Engineer: The target is a subtilisin inhibitor domain-containing protein from Streptosporangium saharense, possibly one domain of it: MRTVKIVATVLTLTAATMPSPLSGAVSESAVTLSLSVGDSPARSVLLRCDRDDSRPSFATACGMLGRFGGDLTRMTYDIDMICDEERVPHTVSASGTWEGRAVRFEHTYDNRCELTALTGPVFSF

The starting design is an antibody Fv: VH: QITLKESGPTLVKPTQTLTLTCTFSGFSFDTSGVTISWIRQPPGKALEWLASINYSDRKLNNPSLKSRLTVTKDTSKNQVVLTMTNMDPVDTATYYCARSGSIGFDGPRHYVWGQGTLVTVSS VL: DIQMTQSPSSLSTSVGDRVTITCRASQGIRHFLAWYQQKPGKAPKLLIYAASNLQSGVASRFSGSGSGTDFTFTISSLQPEDVATYFCQQKSVYPRTFGQGTKLEIK

Folding the sequences together gives this model.
């Protein structure tokens, strides 16, 4: 069984002031994603979209976020999906930076079908 | 290229059962994560969603017509079939099948509709 | 069921004019609204999804805005090929429901 190590060590910003979104040559896009299913412990990944990443699943998630400008509250993927599955809460969060702007998102979906219908591949880890 | 085409009778009598077939190409229903929907449009009126079936055989019918509608698929023939019982002149409409897709990795192949077929219900 | 009320029912205007069509939902649908174009004898074509996102391959003169119950569809500069009927659709709940349509013509 291959275990993807969750890098819990997020480089904290130590600067007294937050950088301007326009201050750098390449704005930071690094978002910690978390998923908890029912009573199971949360799983987390650090998604980096401000550099090349050879993992196809991260490239797909970055593309999805890019389509919505990092605004996870507006995401839709396949809203016509038929979701009549049992309620198994899927609690997700996103925290970090997208193109220099802060991202904070938390939502609980009723089941995996609803999570997929709205977020697609973003939380498929 | 994704295409869908509706086929079936264009004239039915009141009380008869309508069977329409949606034949599609350019994708595999079971392997692409899609939903096929049936929508109708009475002449000069708004579109009305009838029924949907997805790749995993989950089905949903419009509650106003629920007992009259059956939707099934035949993946080996690339077909989805709508059956509508007890037809009435008010059911005269153009009937469409449509593929709803995801905002997928390979681009926006969303919401492809068939050309539609006019079904007239009269004596 | 969520009723979608669209206005105006018809509109006649000139090439180059700005066109505005509105759609109101009987209940809140957040941003789960689509706009379609339908030309005579043709199936509807998706223009806008999730209230404000332009479908790929659709001209940039088309746009949408709004959330909750009140939504607006705009053509910034009407072109001859835009003569069609335009519909909104809510995708918040089943059954999916559509507006009655707005027939757009050029005077």
């Amino acid at each position: 069984m291959r275990t993807v190590k969750i890098v819990a060590t997020v480089l904290t910003l130590t600067a007294a002031t937050m950088p301007s979104p326009l201050s750098g040559a390449v704005s930071e896009s690094a978002v910690t994603l978390s998923l908890s299913v029912g009573d199971s412990p949360a799983r987390s990944v650090l998604l980096r979209c401000d550099r090349d990443d050879s993992r196809p699943s991260f490239a797909t998630a970055c593309g999805m976020l890019g389509r919505f400008g990092g605004d996870l509250t507006r995401m839709t993927y396949d809203i016509d999906m038929i979701c009549d599955e049992e309620r198994v809460p899927h609690t997700v969060s996103a925290s970090g930076t997208w193109e220099g702007r802060a991202v904070r998102f938390e939502h609980t979906y009723d089941n995996r079908c609803e999570l997929t219908a709205l977020t697609g591949p973003v939380f498929s880890f | 290229q994704i295409t869908l085409k509706e086929s079936g009778p264009t004239l039915v009598k009141p009380t008869q059962t309508l069977t329409l077939t949606c034949t599609f190409s350019g994708f595999s229903f079971d392997t692409s994560g899609v939903t096929i929907s049936w929508i109708r449009q009475p002449p000069g009126k708004a579109l009305e969603w009838l029924a949907s079936i997805n790749y995993s055989d989950r089905k949903l019918n419009n509650p106003s017509l629920k007992s009259r509608l059956t939707v099934t698929k035949d993946t080996s023939k690339n077909q989805v079939v709508l059956t509508m019982t007890n037809m009435d002149p008010v059911d005269t409409a153009t009937y469409y099948c449509a593929r709803s897709g995801s905002i997928g990795f390979d681009g926006p192949r969303h919401y492809v509709w068939g050309q539609g077929t006019l079904v007239t219900v009269s004596s | 069921d969520i009723q979608m009320t669209q206005s105006p029912s018809s509109l006649s205007t000139s090439v180059g004019d700005r066109v505005t069509i509105t759609c109101r939902a009987s209940q809140g649908i957040r941003h789960f609204l689509a706009w379609y174009q339908q030309k005579p004898g043709k199936a509807p074509k998706l223009l806008i999804y999730a209230a404000s996102n332009l479908q790929s391959g659709v001209a940039s003169r088309f746009s949408g805005s709004g959330s909750g119950t009140d939504f607006t569809f705009t053509i910034s500069s009407l072109q001859p090929e835009d003569v069609a009927t335009y519909f909104c659709q809510q995708k918040s709940v089943y059954p999916r429901t559509f507006g009655q349509g707005t027939k757009l013509e050029i005077k």

How does it sit?

Analyst: All structures and binding effects here are computed, not measured. H: and L: mark the binder's heavy and light chains, unprefixed residues are the target's, and numbering is sequential along each chain.

The Fv sits mainly on the loop from Met75 to Asp84. L:Lys91 and L:Arg96 form salt bridges with Asp80, CDR-H3 lies against Arg67, Thr76 and Tyr77, and CDR-H2 reaches Ile82 and Asp84. Each step is compared with the parent, the best design so far.

Engineer: Rate H:Ile103→Tyr as positive, negative or null for affinity.

Analyst: Null, as predicted, so the parent stays. In CDR-H3, isoleucine touches Arg67, Thr76 and Tyr77 and pairs backbones with Tyr77. Tyrosine only rests against Tyr77, while H:Thr35 gains a hydrogen bond to the Asp80 backbone, which may compensate.

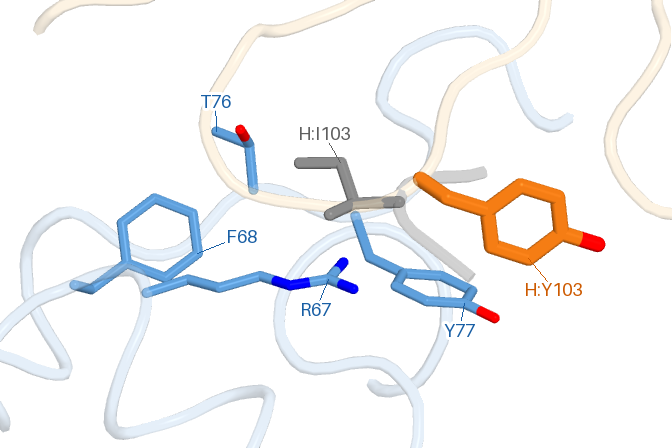
H:Ile103→Tyr, with the old side chain gray, the new one orange, and target residues Arg67, Phe68, Thr76 and Tyr77 blue. Only one of the repeated predictions is pictured each time, with dashes for its possible hydrogen bonds; the description keeps to bonds found in a majority of the models.

Engineer: Is the H:Arg58→Asp variant a poorer binder than the parent?

Analyst: Yes, it is predicted to be poorer. This CDR-H2 arginine forms salt bridges with Asp84 and Glu85. Aspartate would probably repel that acidic patch, and the variant has no reliable pose.

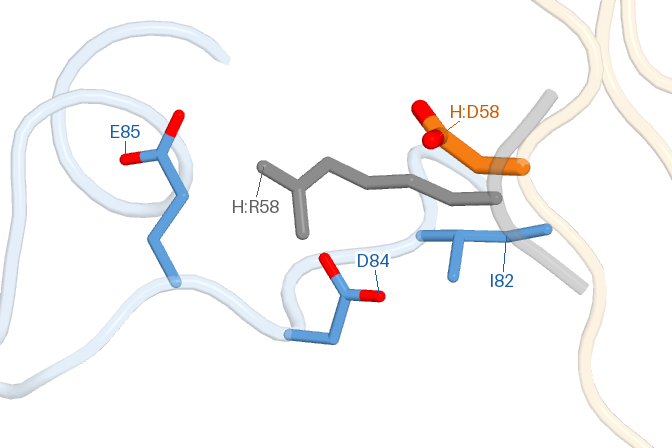
H:Arg58→Asp beside Ile82, Asp84 and Glu85.

Engineer: Is L:Asn53→Asp deleterious to binding?

Analyst: No, it is computed to be neutral and is not kept. The CDR-L2 asparagine grazes Phe68 and Arg74. Aspartate forms a salt bridge with Arg74, while H:Ser102 loses its packing against Tyr77. The charge pair may only repay the cost of shedding water.

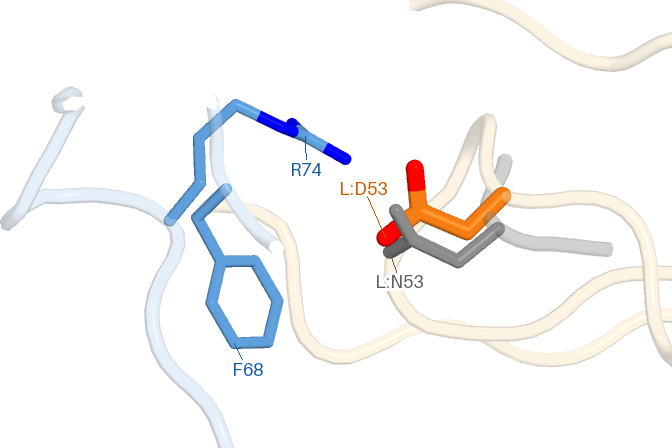
L:Asn53→Asp beside Phe68 and Arg74.

Engineer: State whether H:Ser100→Lys is favourable or unfavourable.

Analyst: Unfavourable, by prediction. The CDR-H3 serine sits against Asp80, and lysine leaves the pose uncertain. Its charge should suit aspartate, so lack of room is a plausible cause.

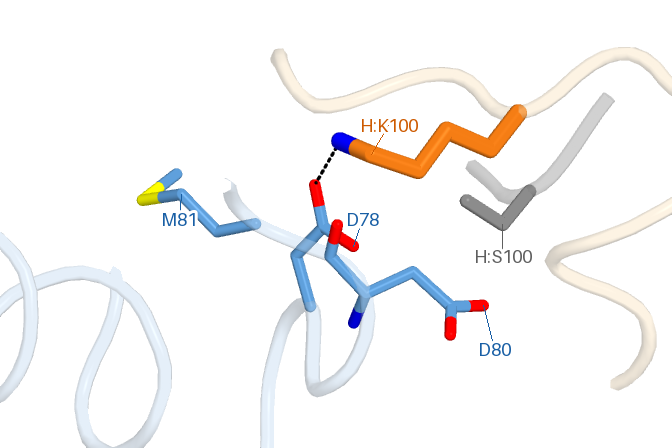
H:Ser100→Lys near Asp78, Asp80 and Met81.

Engineer: How does L:Arg96→Met rate for affinity?

Analyst: Negative, as modelled. From CDR-L3, arginine pairs with Asp80 and hydrogen-bonds to the Ile79 backbone. Methionine's side chain can do neither, which may explain why no clear pose emerges.

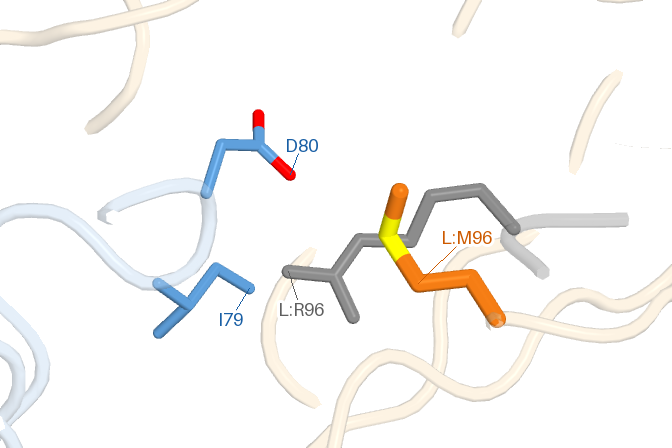
L:Arg96→Met beside Ile79 and Asp80.

Engineer: Does L:Tyr49→Val make a poorer binder?

Analyst: No, an equivalent one is predicted, and tyrosine stays. This framework residue only brushes Phe68 and Thr76, so there seems little to lose. Valine makes no lasting contact, and H:Thr35 gains a hydrogen bond to the Asp80 backbone.

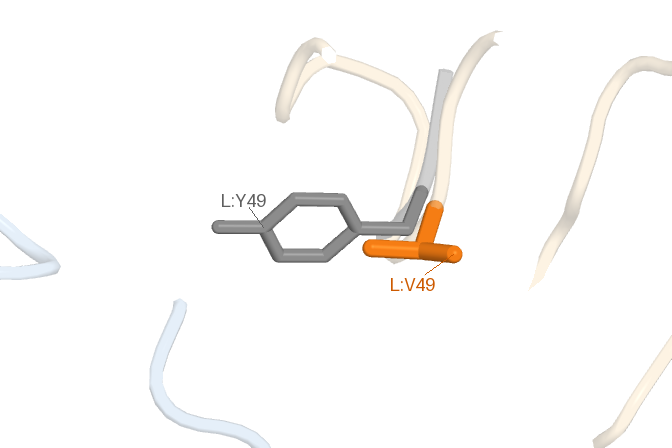
L:Tyr49→Val, with the old binder laid onto the new pose and no target residue close enough to draw.

Engineer: Are H:Leu60→Gly and H:Ser100→Asp together deleterious?

Analyst: Yes, they are expected to be. In the parent, H:Leu60 of CDR-H2 grazes Ile82 and H:Ser100 meets Asp80; the variant cannot be placed reliably. Aspartate may repel Asp80 and glycine may loosen CDR-H2, but the effects cannot be separated.

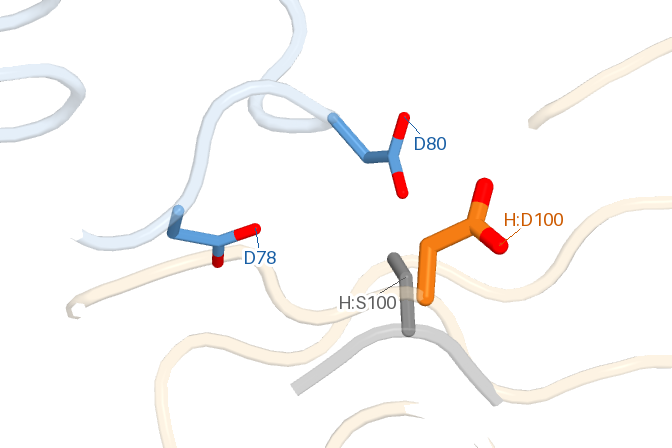
H:Ser100→Asp near Asp78 and Asp80, with the variant laid onto the parent's pose.

Engineer: Is L:Lys91→Ala favourable or unfavourable?

Analyst: Unfavourable, as computed. The CDR-L3 lysine lies along Ile79 and forms a salt bridge with Asp80. Alanine lacks both reach and charge, probably why the variant has no settled pose.

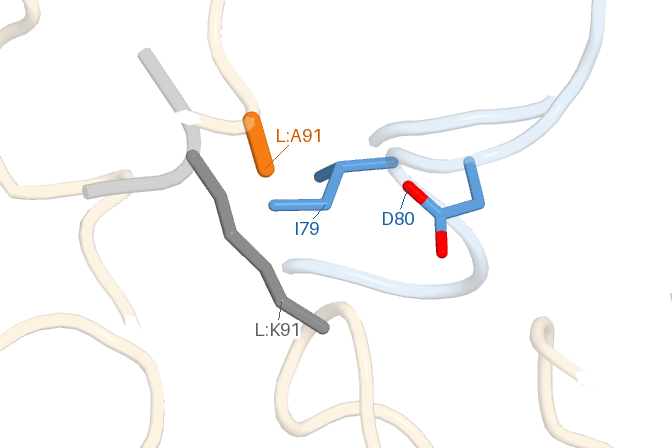
L:Lys91→Ala beside Ile79 and Asp80.

Engineer: Rate H:Asn54→Asp for affinity.

Analyst: Positive, by prediction, and it becomes the parent. In CDR-H2, asparagine hardly reaches Ile82, whereas aspartate settles against it. The H:Ile103 backbone gains a hydrogen bond to Arg67, while H:Arg58 loses its Asp84 salt bridge. A carboxylate has no special liking for isoleucine, so the benefit may come from a shift in seating.

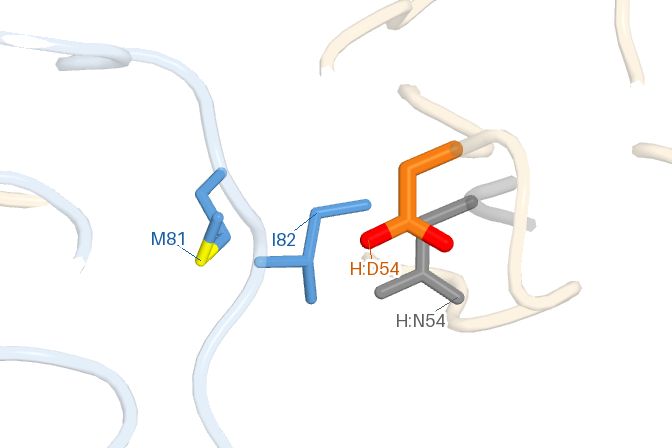
H:Asn54→Asp beside Met81 and Ile82.

Engineer: Do H:Arg58→Lys and L:Phe32→Leu together make a poorer binder?

Analyst: No, a far better one is predicted, and both carry forward. Arginine touches Ile82 and bonds to its backbone; lysine touches Ile82 and Asp84 and restores the Asp84 salt bridge. In CDR-L1, leucine keeps phenylalanine's hydrophobic contacts with Ile79 and Leu118 but leaves Thr76.

Hydrogen bonds form from H:Thr35 to the Asp80 backbone and from L:Arg30 to His107. L:His31 meets Thr73, though it and L:Ala50 lose bonds to Arg74. The smaller side chains may fit better, but neither can be credited alone.

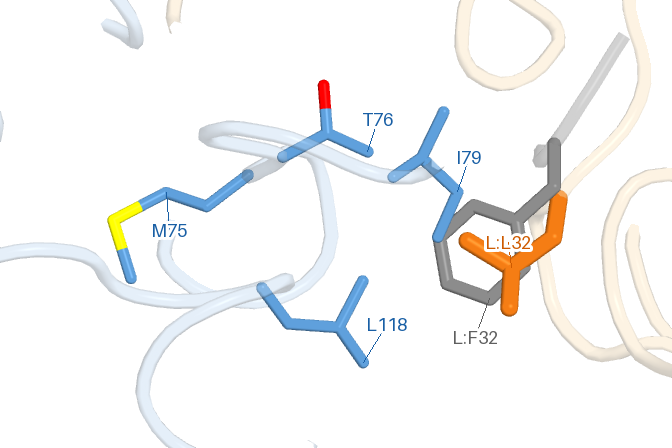
L:Phe32→Leu among Met75, Thr76, Ile79 and Leu118.

Engineer: Is H:Thr35→Ile deleterious?

Analyst: Yes, as modelled. In CDR-H1, isoleucine touches Asp80 and Met81 but lacks threonine's hydrogen bond to the Asp80 backbone. CDR-H3 gains contacts with Met64, Asp78 and Asp80 and loses some with Arg67 and Tyr77. The missing hydroxyl may contribute.

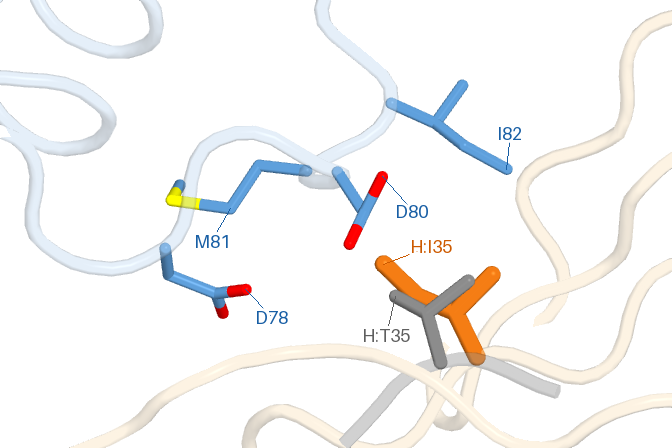
H:Thr35→Ile near Asp78, Asp80, Met81 and Ile82.

Engineer: State whether H:Leu60→His is favourable or unfavourable.

Analyst: Unfavourable, the prediction says. Either residue rests on Ile82, and the variant even adds salt bridges from H:Lys58 to Glu85 and L:Arg30 to Glu114. The contacts do not explain the loss, though leucine may better suit a nonpolar partner.

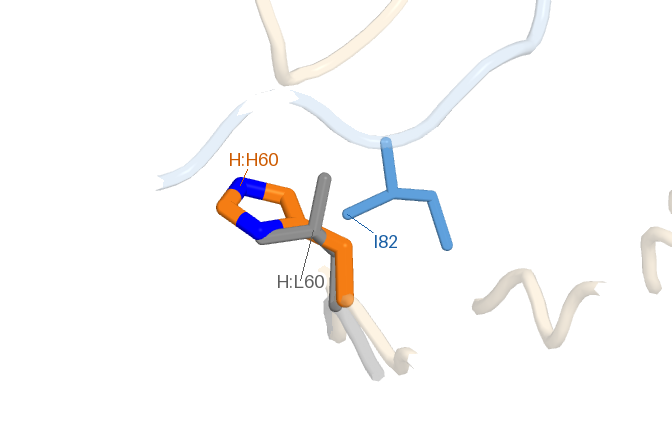
H:Leu60→His beside Ile82.

Engineer: Rate H:Ser100→Arg together with L:Ala50→Trp.

Analyst: Strongly negative for predicted affinity. Arginine trades serine's hydrogen bond to Asp80 for salt bridges with Asp78 and Asp80. In CDR-L2, tryptophan keeps alanine's Thr76 contact, adds a hydrogen bond there and reaches Phe68. However, CDR-H3 loses some packing against Arg67 and Tyr77, and H:Lys58 switches its salt bridge from Asp84 to Glu85. Either bulky replacement may displace its neighbours.

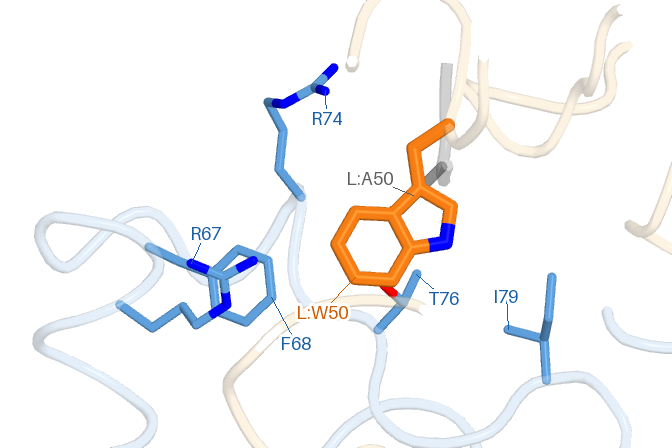
L:Ala50→Trp among Arg67, Phe68, Arg74, Thr76 and Ile79.

Engineer: Is the variant with H:Gly101→His and L:His31→Gln a poorer binder?

Analyst: Yes, it is predicted to be far poorer. The CDR-H3 glycine skims Tyr77 and Asp78, while histidine finds no steady partner. In CDR-L1, glutamine keeps Thr73 but loses the Arg74 contact and the Met75 backbone bond. H:Ile103 also loses its Arg67 packing and its hold on Tyr77. Either replacement could be responsible.

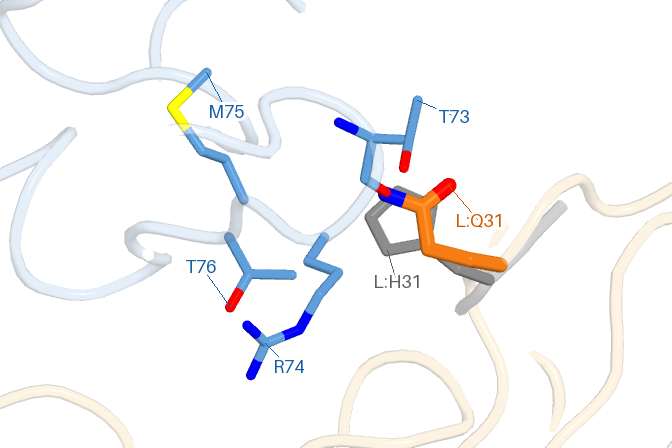
L:His31→Gln beside Thr73, Arg74, Met75 and Thr76.

Engineer: Is L:Leu32→Val deleterious?

Analyst: Yes, by computation. Leucine spans Ile79 and Leu118, while valine, apparently too short, reaches only Ile79. H:Lys58 also loses its packing against Asp84, and H:Ile103 its backbone bond with Tyr77.

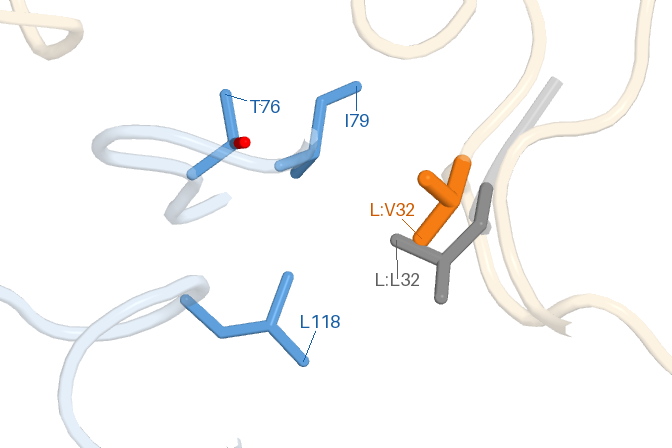
L:Leu32→Val near Thr76, Ile79 and Leu118.

Engineer: Is H:Gly104→Ile favourable or unfavourable?

Analyst: Favourable, as predicted, and it joins the parent. This CDR-H3 glycine offers a backbone hydrogen bond to Arg67. Isoleucine instead nestles against Met64 and Tyr77, probably burying nonpolar surface that glycine cannot cover.

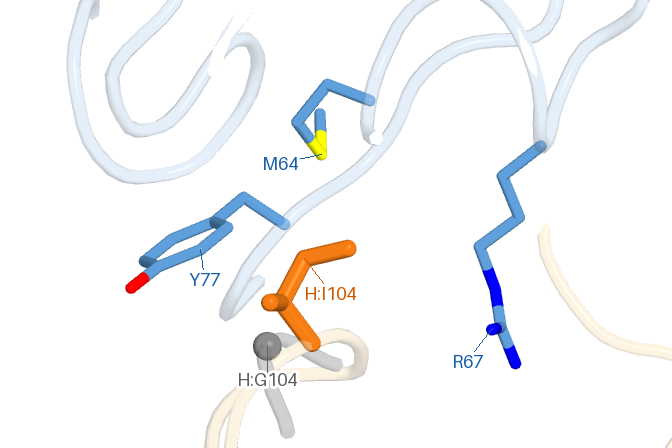
H:Gly104→Ile among Met64, Arg67 and Tyr77.

Engineer: Rate H:Thr35→Ser for affinity.

Analyst: Negative, as modelled. Serine keeps the hydrogen bond to the Asp80 backbone, and L:Tyr49 gains contact with Phe68, so the contacts leave this unexplained. Threonine's methyl group may help orient the hydroxyl.

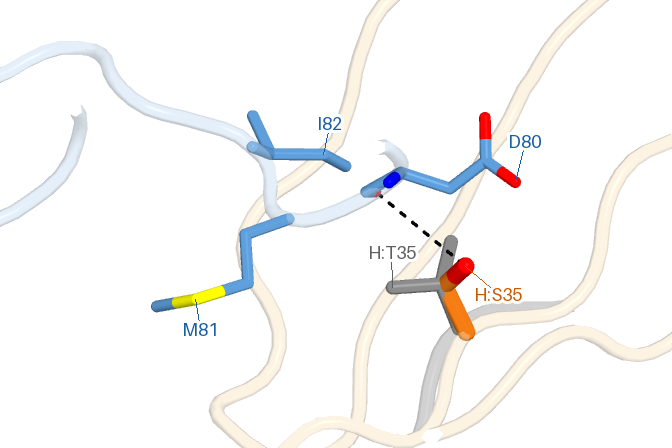
H:Thr35→Ser near Asp80, Met81 and Ile82.

Engineer: Which design ranks highest?

Analyst: The one carrying H:Asn54→Asp, H:Arg58→Lys, H:Gly104→Ile and L:Phe32→Leu. Its interface is confidently modelled, and its predicted binding is far better than the starting design's: VH: QITLKESGPTLVKPTQTLTLTCTFSGFSFDTSGVTISWIRQPPGKALEWLASIDYSDKKLNNPSLKSRLTVTKDTSKNQVVLTMTNMDPVDTATYYCARSGSIIFDGPRHYVWGQGTLVTVSS VL: DIQMTQSPSSLSTSVGDRVTITCRASQGIRHLLAWYQQKPGKAPKLLIYAASNLQSGVASRFSGSGSGTDFTFTISSLQPEDVATYFCQQKSVYPRTFGQGTKLEIK

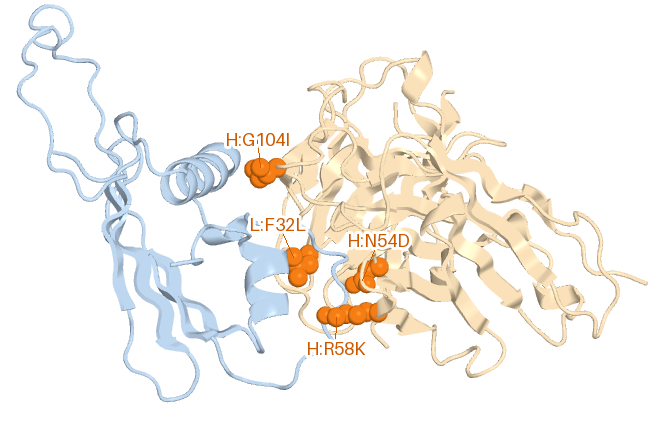
The final complex, with the target pale blue, the binder pale orange and side chains that differ from the start as orange spheres.

Engineer: What does this target want from a binder?

Analyst: The predictions favour surrounding Asp80 with positive charge from L:Lys91 and L:Arg96 and hydroxyls from H:Ser100 and H:Thr35, where threonine beats both serine and isoleucine. They favour aliphatic side chains at the nonpolar patches: H:Ile104 against Met64 and Tyr77, L:Leu32 across Ile79 and Leu118, and H:Leu60 on Ile82. H:Asp54 is preferred beside Ile82, with a positive residue, H:Lys58, facing Asp84. H:Ile103, L:Tyr49 and L:Asn53 also contact the target, but each tolerates the replacement tried.

The predictions advise against removing the charges around Asp80, facing Asp84 with an acid, shortening L:Leu32 or putting a long side chain at H:100, even one of complementary charge.